# Fitting a nanobody to a DUF302 protein

How do you grip a helix that offers very small side chains, greasy patches and long, positively charged arms, all within a few turns? That is the problem posed by our target, a bacterial DUF302 domain-containing protein. A binder has to cover the nonpolar surface while leaving the charges with either water or a partner.

Here is the target: MAVEGLVSLRSSFGPNETTDRLKAELQASGLTVFAQIDHAAGAASVGLALRPTAVLIFGNAKGGTPLMQAAQTIGIDLPLKALVWQDEAGDTWLSYNDPAWLAQRHGITEQTKTVAANMSGMLRALAKVATSPAA

And here is the starting nanobody: QWQLVESGGGLVQAGGSLRLSCTASGFTFENSFDAWYRQTAGNEREWVAFIFGPDFIIYAKSVKGRFTISRDNAKNTVYLQMNSLKPEDTAVYYCATELLGPYGIITDHWGQGTPVTVSS

Backbone model:
């Protein structure tokens, strides 16, 4: 079932490779990767099983600040995050909150809507690069 | 109702150039994620270039500096200019448009493909 505002792409690669590819593309695009959270490792530390599930937290002040200037509350949804996870069938997925949807959630104006739309396009392109074979 | 039609493929000598065109009918390129892919026999399709909005373009490493993707919204057409062609660029080239719907569902539209053969 679809989750509102969540974009999901199936990866041609395993969870670790997908994460490494995304990290590289984010950095090559001038974004900072602030953290990687391994939820499966966290579950294991308390004796619970969880299929591979990891979050990358990333962004930069140049992109995030104009959004927070337009609606300071969007700061709860920033920096941006991407989730790499494996489903029951063994398929690897990359999921992220659509920046344009996040902007709409916080009532952001037409000028800042263009910034958020460009972020959405950039993130979708990077997600495709991370999940799909390149020529 | 929605169609993407590629054209411009053919046979070319190594070092030559081709320009592929992808014309849409039934929809317009506007805030779409548009791409060129290629495929050789027995292999998975590989992305070649992506274009989104006016300013975001990405190229596969093997074609960067040789290929240029562009979009002409007035002609409802996406182009791939391929220069300095090599035999390894031989493939069927596909135009694709990916529309993001509500709830994050991506709907893909593909052309029929245009063959490109680069002879040595």
């Amino acid at each position: 079932m679809a989750v509102e505002g969540l974009v999901s792409l199936r990866s041609s690669f395993g969870p670790n490779e997908t994460t490494d590819r995304l990290k590289a593309e984010l950095q090559a695009s001038g974004l900072t990767v602030f953290a990687q959270i391994d939820h499966a490792a966290g579950a294991a530390s308390v004796g619970l099983a969880l299929r591979p599930t990891a979050v990358l937290i990333f962004g930069n002040a140049k992109g995030g600040t104009p959004l927070m200037q337009a609606a300071q509350t969007i700061g709860i949804d920033l920096p941006l995050k991407a989730l790499v996870w494996q489903d029951e069938a063994g398929d690897t997925w990359l999921s992220y909150n659509d920046p344009a949807w996040l902007a709409q959630r916080h009532g952001i104006t037409e000028q800042t809507k263009t910034v958020a739309a460009n972020m959405s396009g950039m993130l979708r392109a990077l997600a495709k690069v991370a999940t799909s074979p390149a020529a | 109702q929605w169609q993407l039609v590629e054209s411009g493929g053919g046979l070319v000598q190594a070092g030559g150039s081709l320009r592929l065109s992808c014309t849409a009918s039934g929809f317009t390129f506007e805030n779409s994620f548009d791409a060129w892919y290629r495929q050789t026999a027995g292999n998975e399709r590989e992305w070649v270039a992506f274009i989104f909005g006016p300013d975001f373009i990405i190229y596969a490493k093997s074609v960067k500096g040789r290929f240029t993707i562009s979009r002409d919204n007035a002609k409802n057409t996406v182009y791939l200019q391929m220069n300095s062609l090599k035999p390894e660029d031989t493939a069927v080239y596909y135009c694709a448009t990916e529309l993001l719907g509500p709830y994050g569902i991506i709907t893909d539209h593909w052309g029929q493909g245009t063959p490109v053969t680069v002879s040595s």

Numbering runs sequentially along each chain, with no antibody scheme. The structures and all changes in binding come from computation, not measurement.

At the outset, the nanobody's CDR1 and CDR2 loops face the target helix around G121 to V129. Its framework holds the target's tail, S132 to A135, and CDR3 reaches toward the target's N-terminus. Each step compares one mutation with the working design, our best variant so far.

## 1. F52H

We begin in CDR2, where F52H leaves predicted binding about the same. Histidine rests against target G121 just as phenylalanine does, so a more polar ring seems to offer little. We keep the starting design.

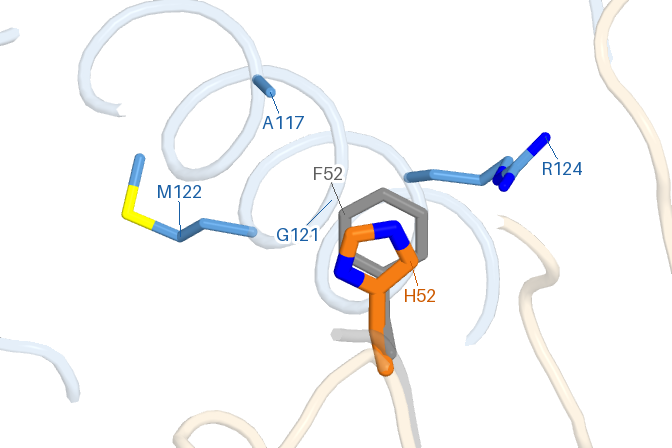
F52H beside target A117, G121, M122 and R124, with the old side chain gray, the new one orange and target residues blue. Throughout, dashed lines are the polar contacts of just the one model drawn; a bond that most other predictions lack is treated as absent in the text.

## 2. L100W

In CDR3, L100W is predicted to be harmless, but brings no gain. Leucine touches target V7, whereas tryptophan lies against S120, G121 and R124 on the helix. Binder I105 and I106 lose their N-terminal contacts, suggesting an even trade. Leucine stays.

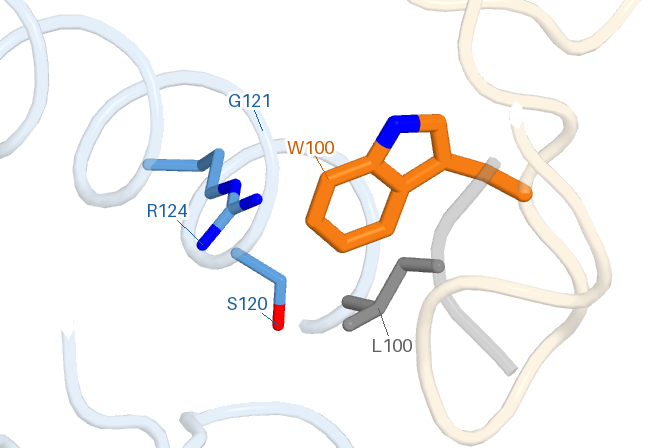
L100W with target S120, G121 and R124, the old binder overlaid on the new pose.

## 3. L100I

The gentler L100I also makes no appreciable predicted difference. Isoleucine keeps target V7 and reaches R124, which gains a salt bridge to binder E98. Added contacts need not mean a better design, and we leave this one behind.

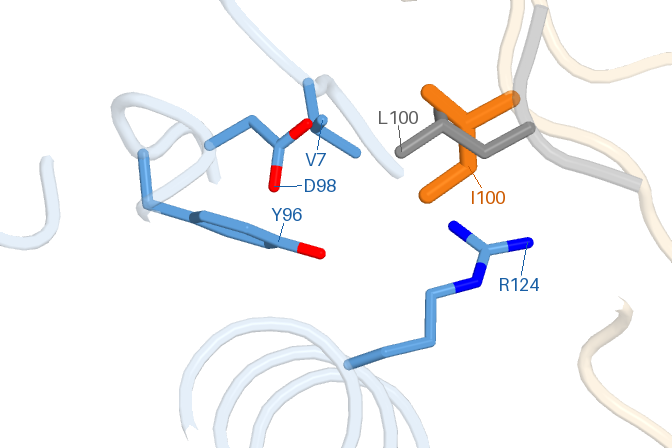
L100I among target V7, Y96, D98 and R124.

## 4. F33W

Over in CDR1, F33W is predicted to be neutral. Phenylalanine meets target R124, A125 and K128, while the larger ring meets S120, G121 and R124. It apparently exchanges one patch of helix for another, and is not retained.

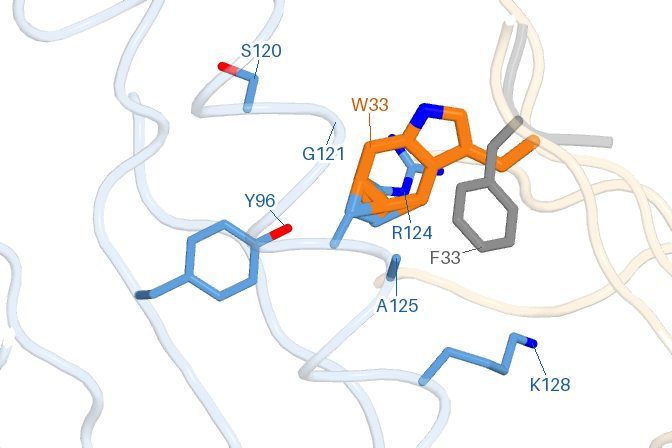
F33W near target S120, G121, R124, A125 and K128.

## 5. F56W

With F56W in CDR2, the nanobody is expected to bind about as well as before. Tryptophan keeps target M122 and gives up A125, but hydrogen-bonds to the backbone of N118. These effects may cancel, and the working design stands.

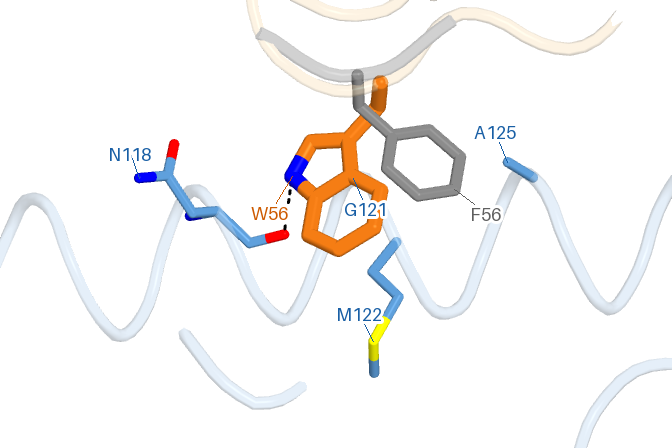
F56W beside target N118, G121, M122 and A125.

## 6. G104H

G104H adds a side chain to CDR3, and predicted binding holds level. Glycine only brushes target L6 to S8. Histidine hydrogen-bonds to target D98 and Q104 and leans on A100 and W101. Binder L100 and I106 let go of target V7 and L9, respectively, perhaps offsetting that gain. We keep glycine.

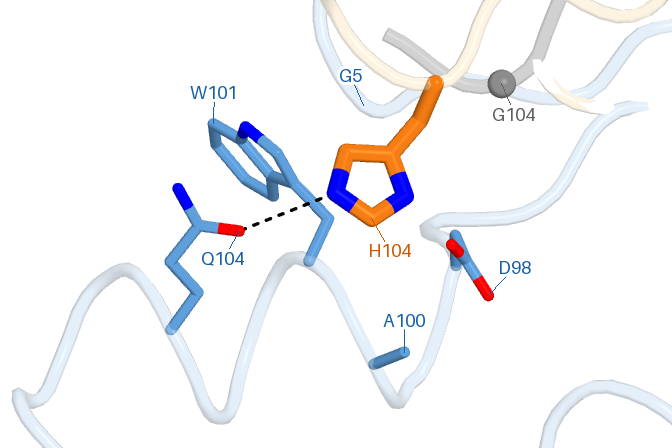
G104H with target D98, A100, W101 and Q104, the old binder overlaid on the new pose.

## 7. L99R

Putting a charge into CDR3 with L99R has little predicted effect. Leucine merely grazes target R124, and arginine finds no lasting partner, so this position probably contributes little. The mutation is dropped.

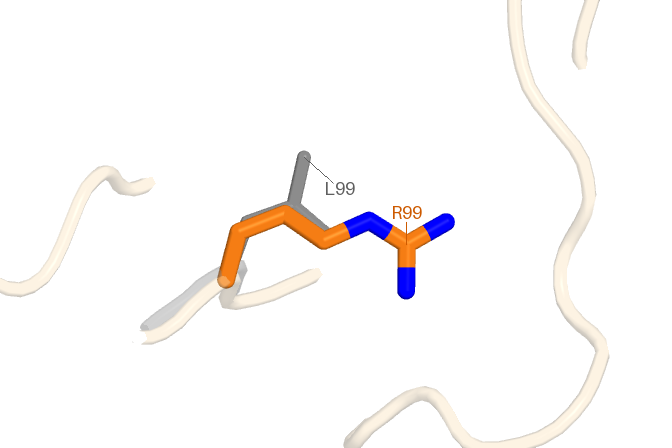
L99R, with no target residue near enough to draw.

## 8. F52S

Back in CDR2, F52S is predicted to bind far better. Serine preserves the contact with target G121 and adds a hydrogen bond to its backbone. Binder P54 now reaches target A117 and N118, and binder F56 reaches target L126.

Why might less side chain give more contact? Glycine leaves the helix backbone exposed, and a ring, whether phenylalanine or histidine, may hold the loop away from it. Serine plausibly lets the loop settle. This becomes the working design.

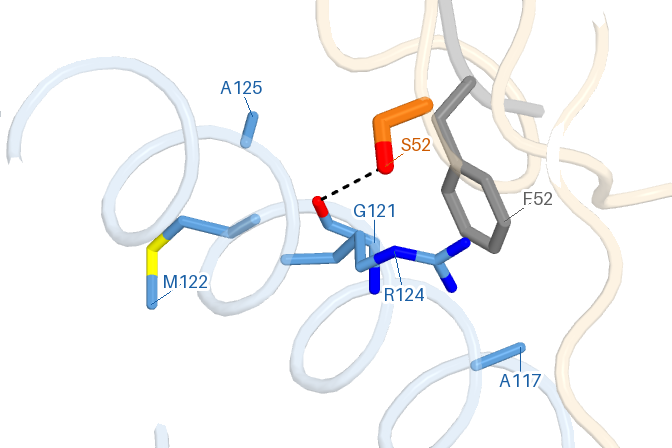
F52S facing target A117, G121, M122, R124 and A125.

## 9. S52D

At the same position, S52D is predicted to be harmful. Aspartate forms a salt bridge with target R124 but loses G121, and the contacts just gained by binder P54 and F56 disappear. A close fit seems worth more here than a charge pair, so serine stays.

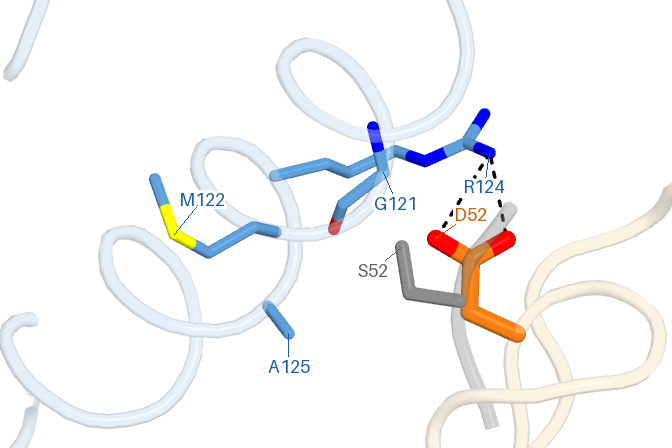
S52D near target G121, M122, R124 and A125.

## 10. Y103A

Trimming CDR3 with Y103A gives a design predicted to bind better. Tyrosine lies against target E4, whereas alanine touches A2. Binder G104 and I106 gain backbone hydrogen bonds with target S8, and binder I105 meets target W93. Removing the ring may help the loop lie along the target. We carry Y103A forward.

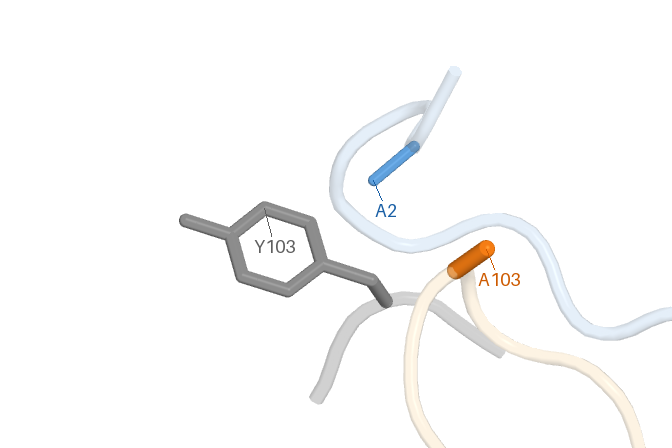
Y103A beside target A2, the old binder overlaid on the new pose.

## 11. D108E

D108E, also in CDR3, is predicted to be harmless. Aspartate's salt bridge to target K128 dwindles to a glancing contact, and the backbone bonds to target S8 vanish too. That cautions us against crediting those bonds alone for the previous gain. With nothing won, we keep aspartate.

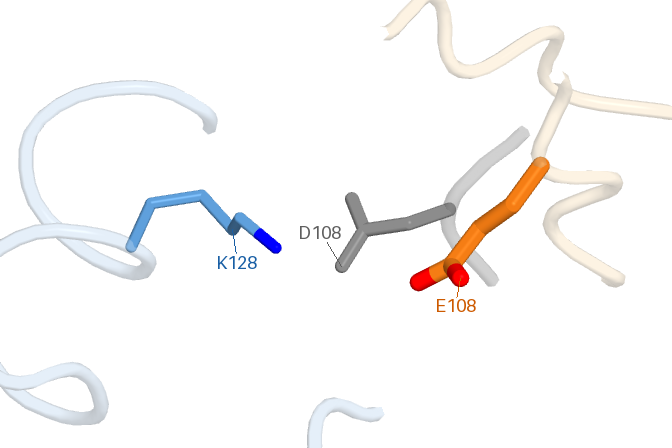
D108E next to target K128.

## 12. F33L

Returning to CDR1, we find F33L is predicted to be helpful. Leucine keeps target R124 and exchanges K128 for A125. Binder F56 gains target S29, while binder I58 gains target E25 and A125. Unlike either ring, the smaller side chain may let CDR2 seat more fully.

Notice that binder S52 loses its hydrogen bond to target G121, which suggests that serine's value lies largely in its size. F33L joins the working design.

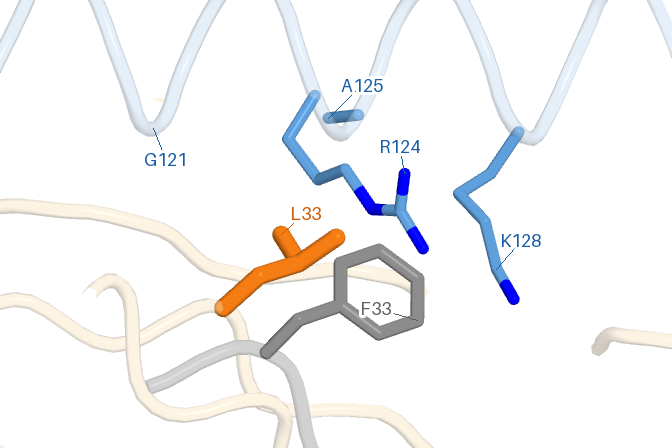
F33L against target G121, R124, A125 and K128.

## 13. P54G

The CDR2 variant P54G is predicted to bind worse. Both residues only skim target N118, so direct contacts don't explain this. Proline's rigidity may support the loop, and elsewhere binder A103 loses a backbone hydrogen bond with target G5. We retain proline.

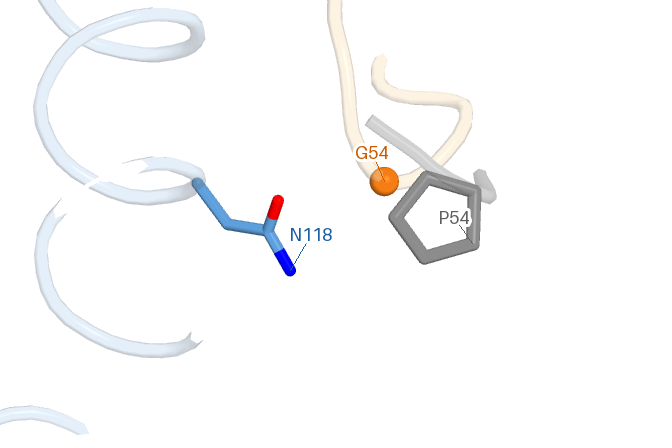
P54G near target N118.

## 14. I58W

Enlarging a CDR2 side chain with I58W is predicted to be very harmful. Isoleucine fits against target E25, A125 and V129. Tryptophan trades E25 for L126, and the pose shifts, with binder R38 and E46 losing contacts on the target's tail. The ring appears too bulky to fit without disturbing the framework, so isoleucine remains.

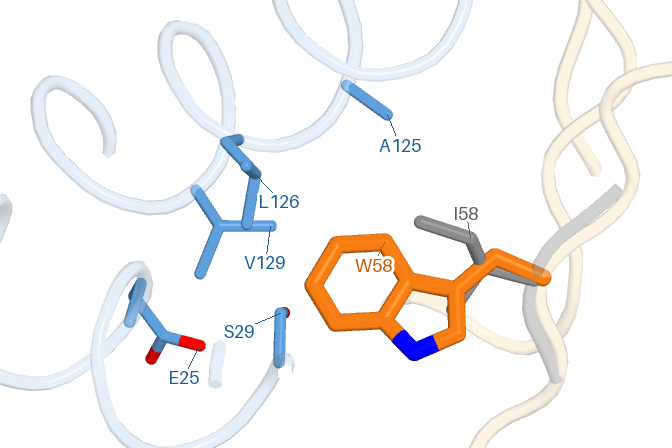
I58W with target E25, A125, L126 and V129, the old binder overlaid on the new pose.

## 15. F56W

We revisit F56W, and this time it is predicted to bind worse. Phenylalanine now spans target S29, M122, A125 and L126. Tryptophan keeps only M122 of these, touching G121 and bonding to the N118 backbone instead, while binder I58 loses target E25 and A125. A mutation that was neutral in step 5 probably has a better fit to spoil here. We set it aside.

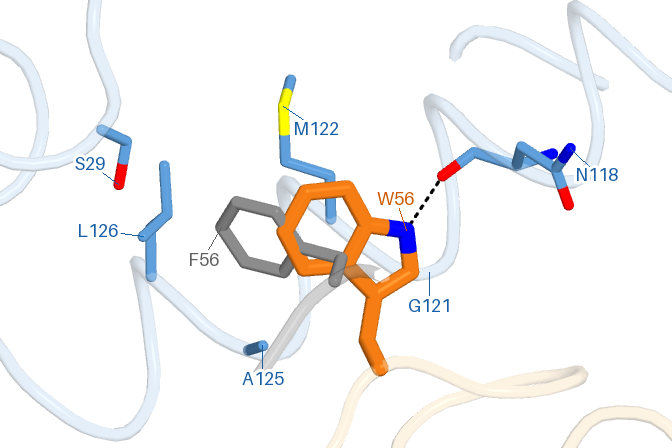
F56W among target S29, N118, G121, M122, A125 and L126.

## 16. F56M

With F56M, predicted binding is far worse. Methionine still touches target M122, A125 and L126 but misses S29. Binder I58 loses target E25, and binder A103 loses its bond to target G5. A flexible chain presumably fills this space less well than a flat phenyl ring. Phenylalanine stays.

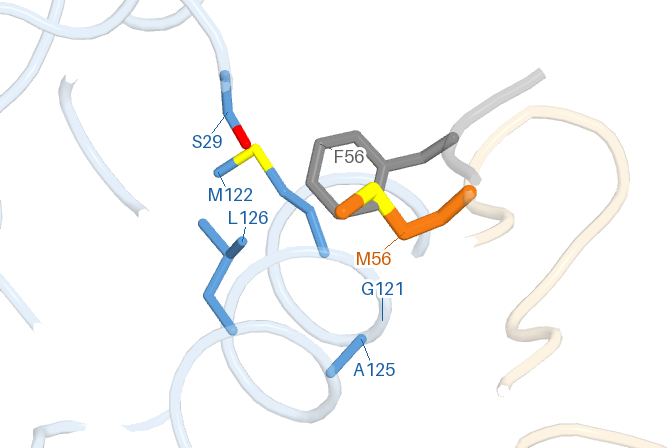
F56M among target S29, M122, A125 and L126.

## What this target wants

The best design combines F33L, F52S and Y103A, and is predicted to bind far better than the start.

Its sequence is: QWQLVESGGGLVQAGGSLRLSCTASGFTFENSLDAWYRQTAGNEREWVAFISGPDFIIYAKSVKGRFTISRDNAKNTVYLQMNSLKPEDTAVYYCATELLGPAGIITDHWGQGTPVTVSS

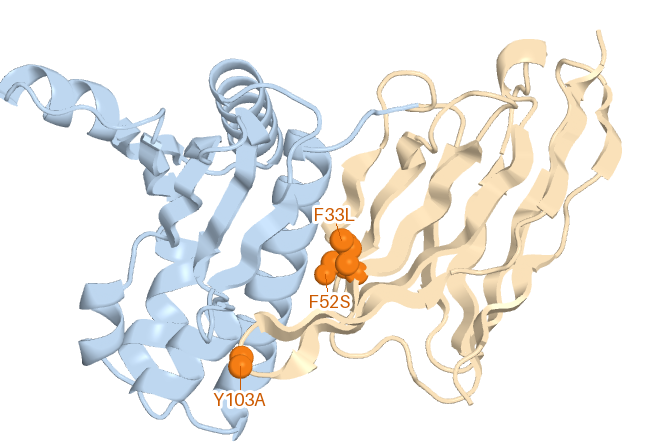
The final complex, with the target pale blue, the binder pale orange and the mutated side chains as orange spheres.

The predictions favor a close fit to the helix. On the binder, that means small, neutral serine at 52 opposite target G121, leucine at 33 and proline at 54. Binder F56 and I58 cover the hydrophobic patch formed by target M122, A125, L126 and V129, where shape appears to matter as much as greasiness.

Around that core, binder E98 pairs with target R124 and K128, while binder W47 and its framework neighbors hold the tail, although no step tests these residues. In CDR3, alanine is favored over tyrosine at 103, and the mutations tried at 99, 100, 104 and 108 make little difference.

What should we avoid? The predictions argue against rings or aspartate at 52, glycine at 54, tryptophan at 58, and replacing F56 with either a larger ring or a flexible chain.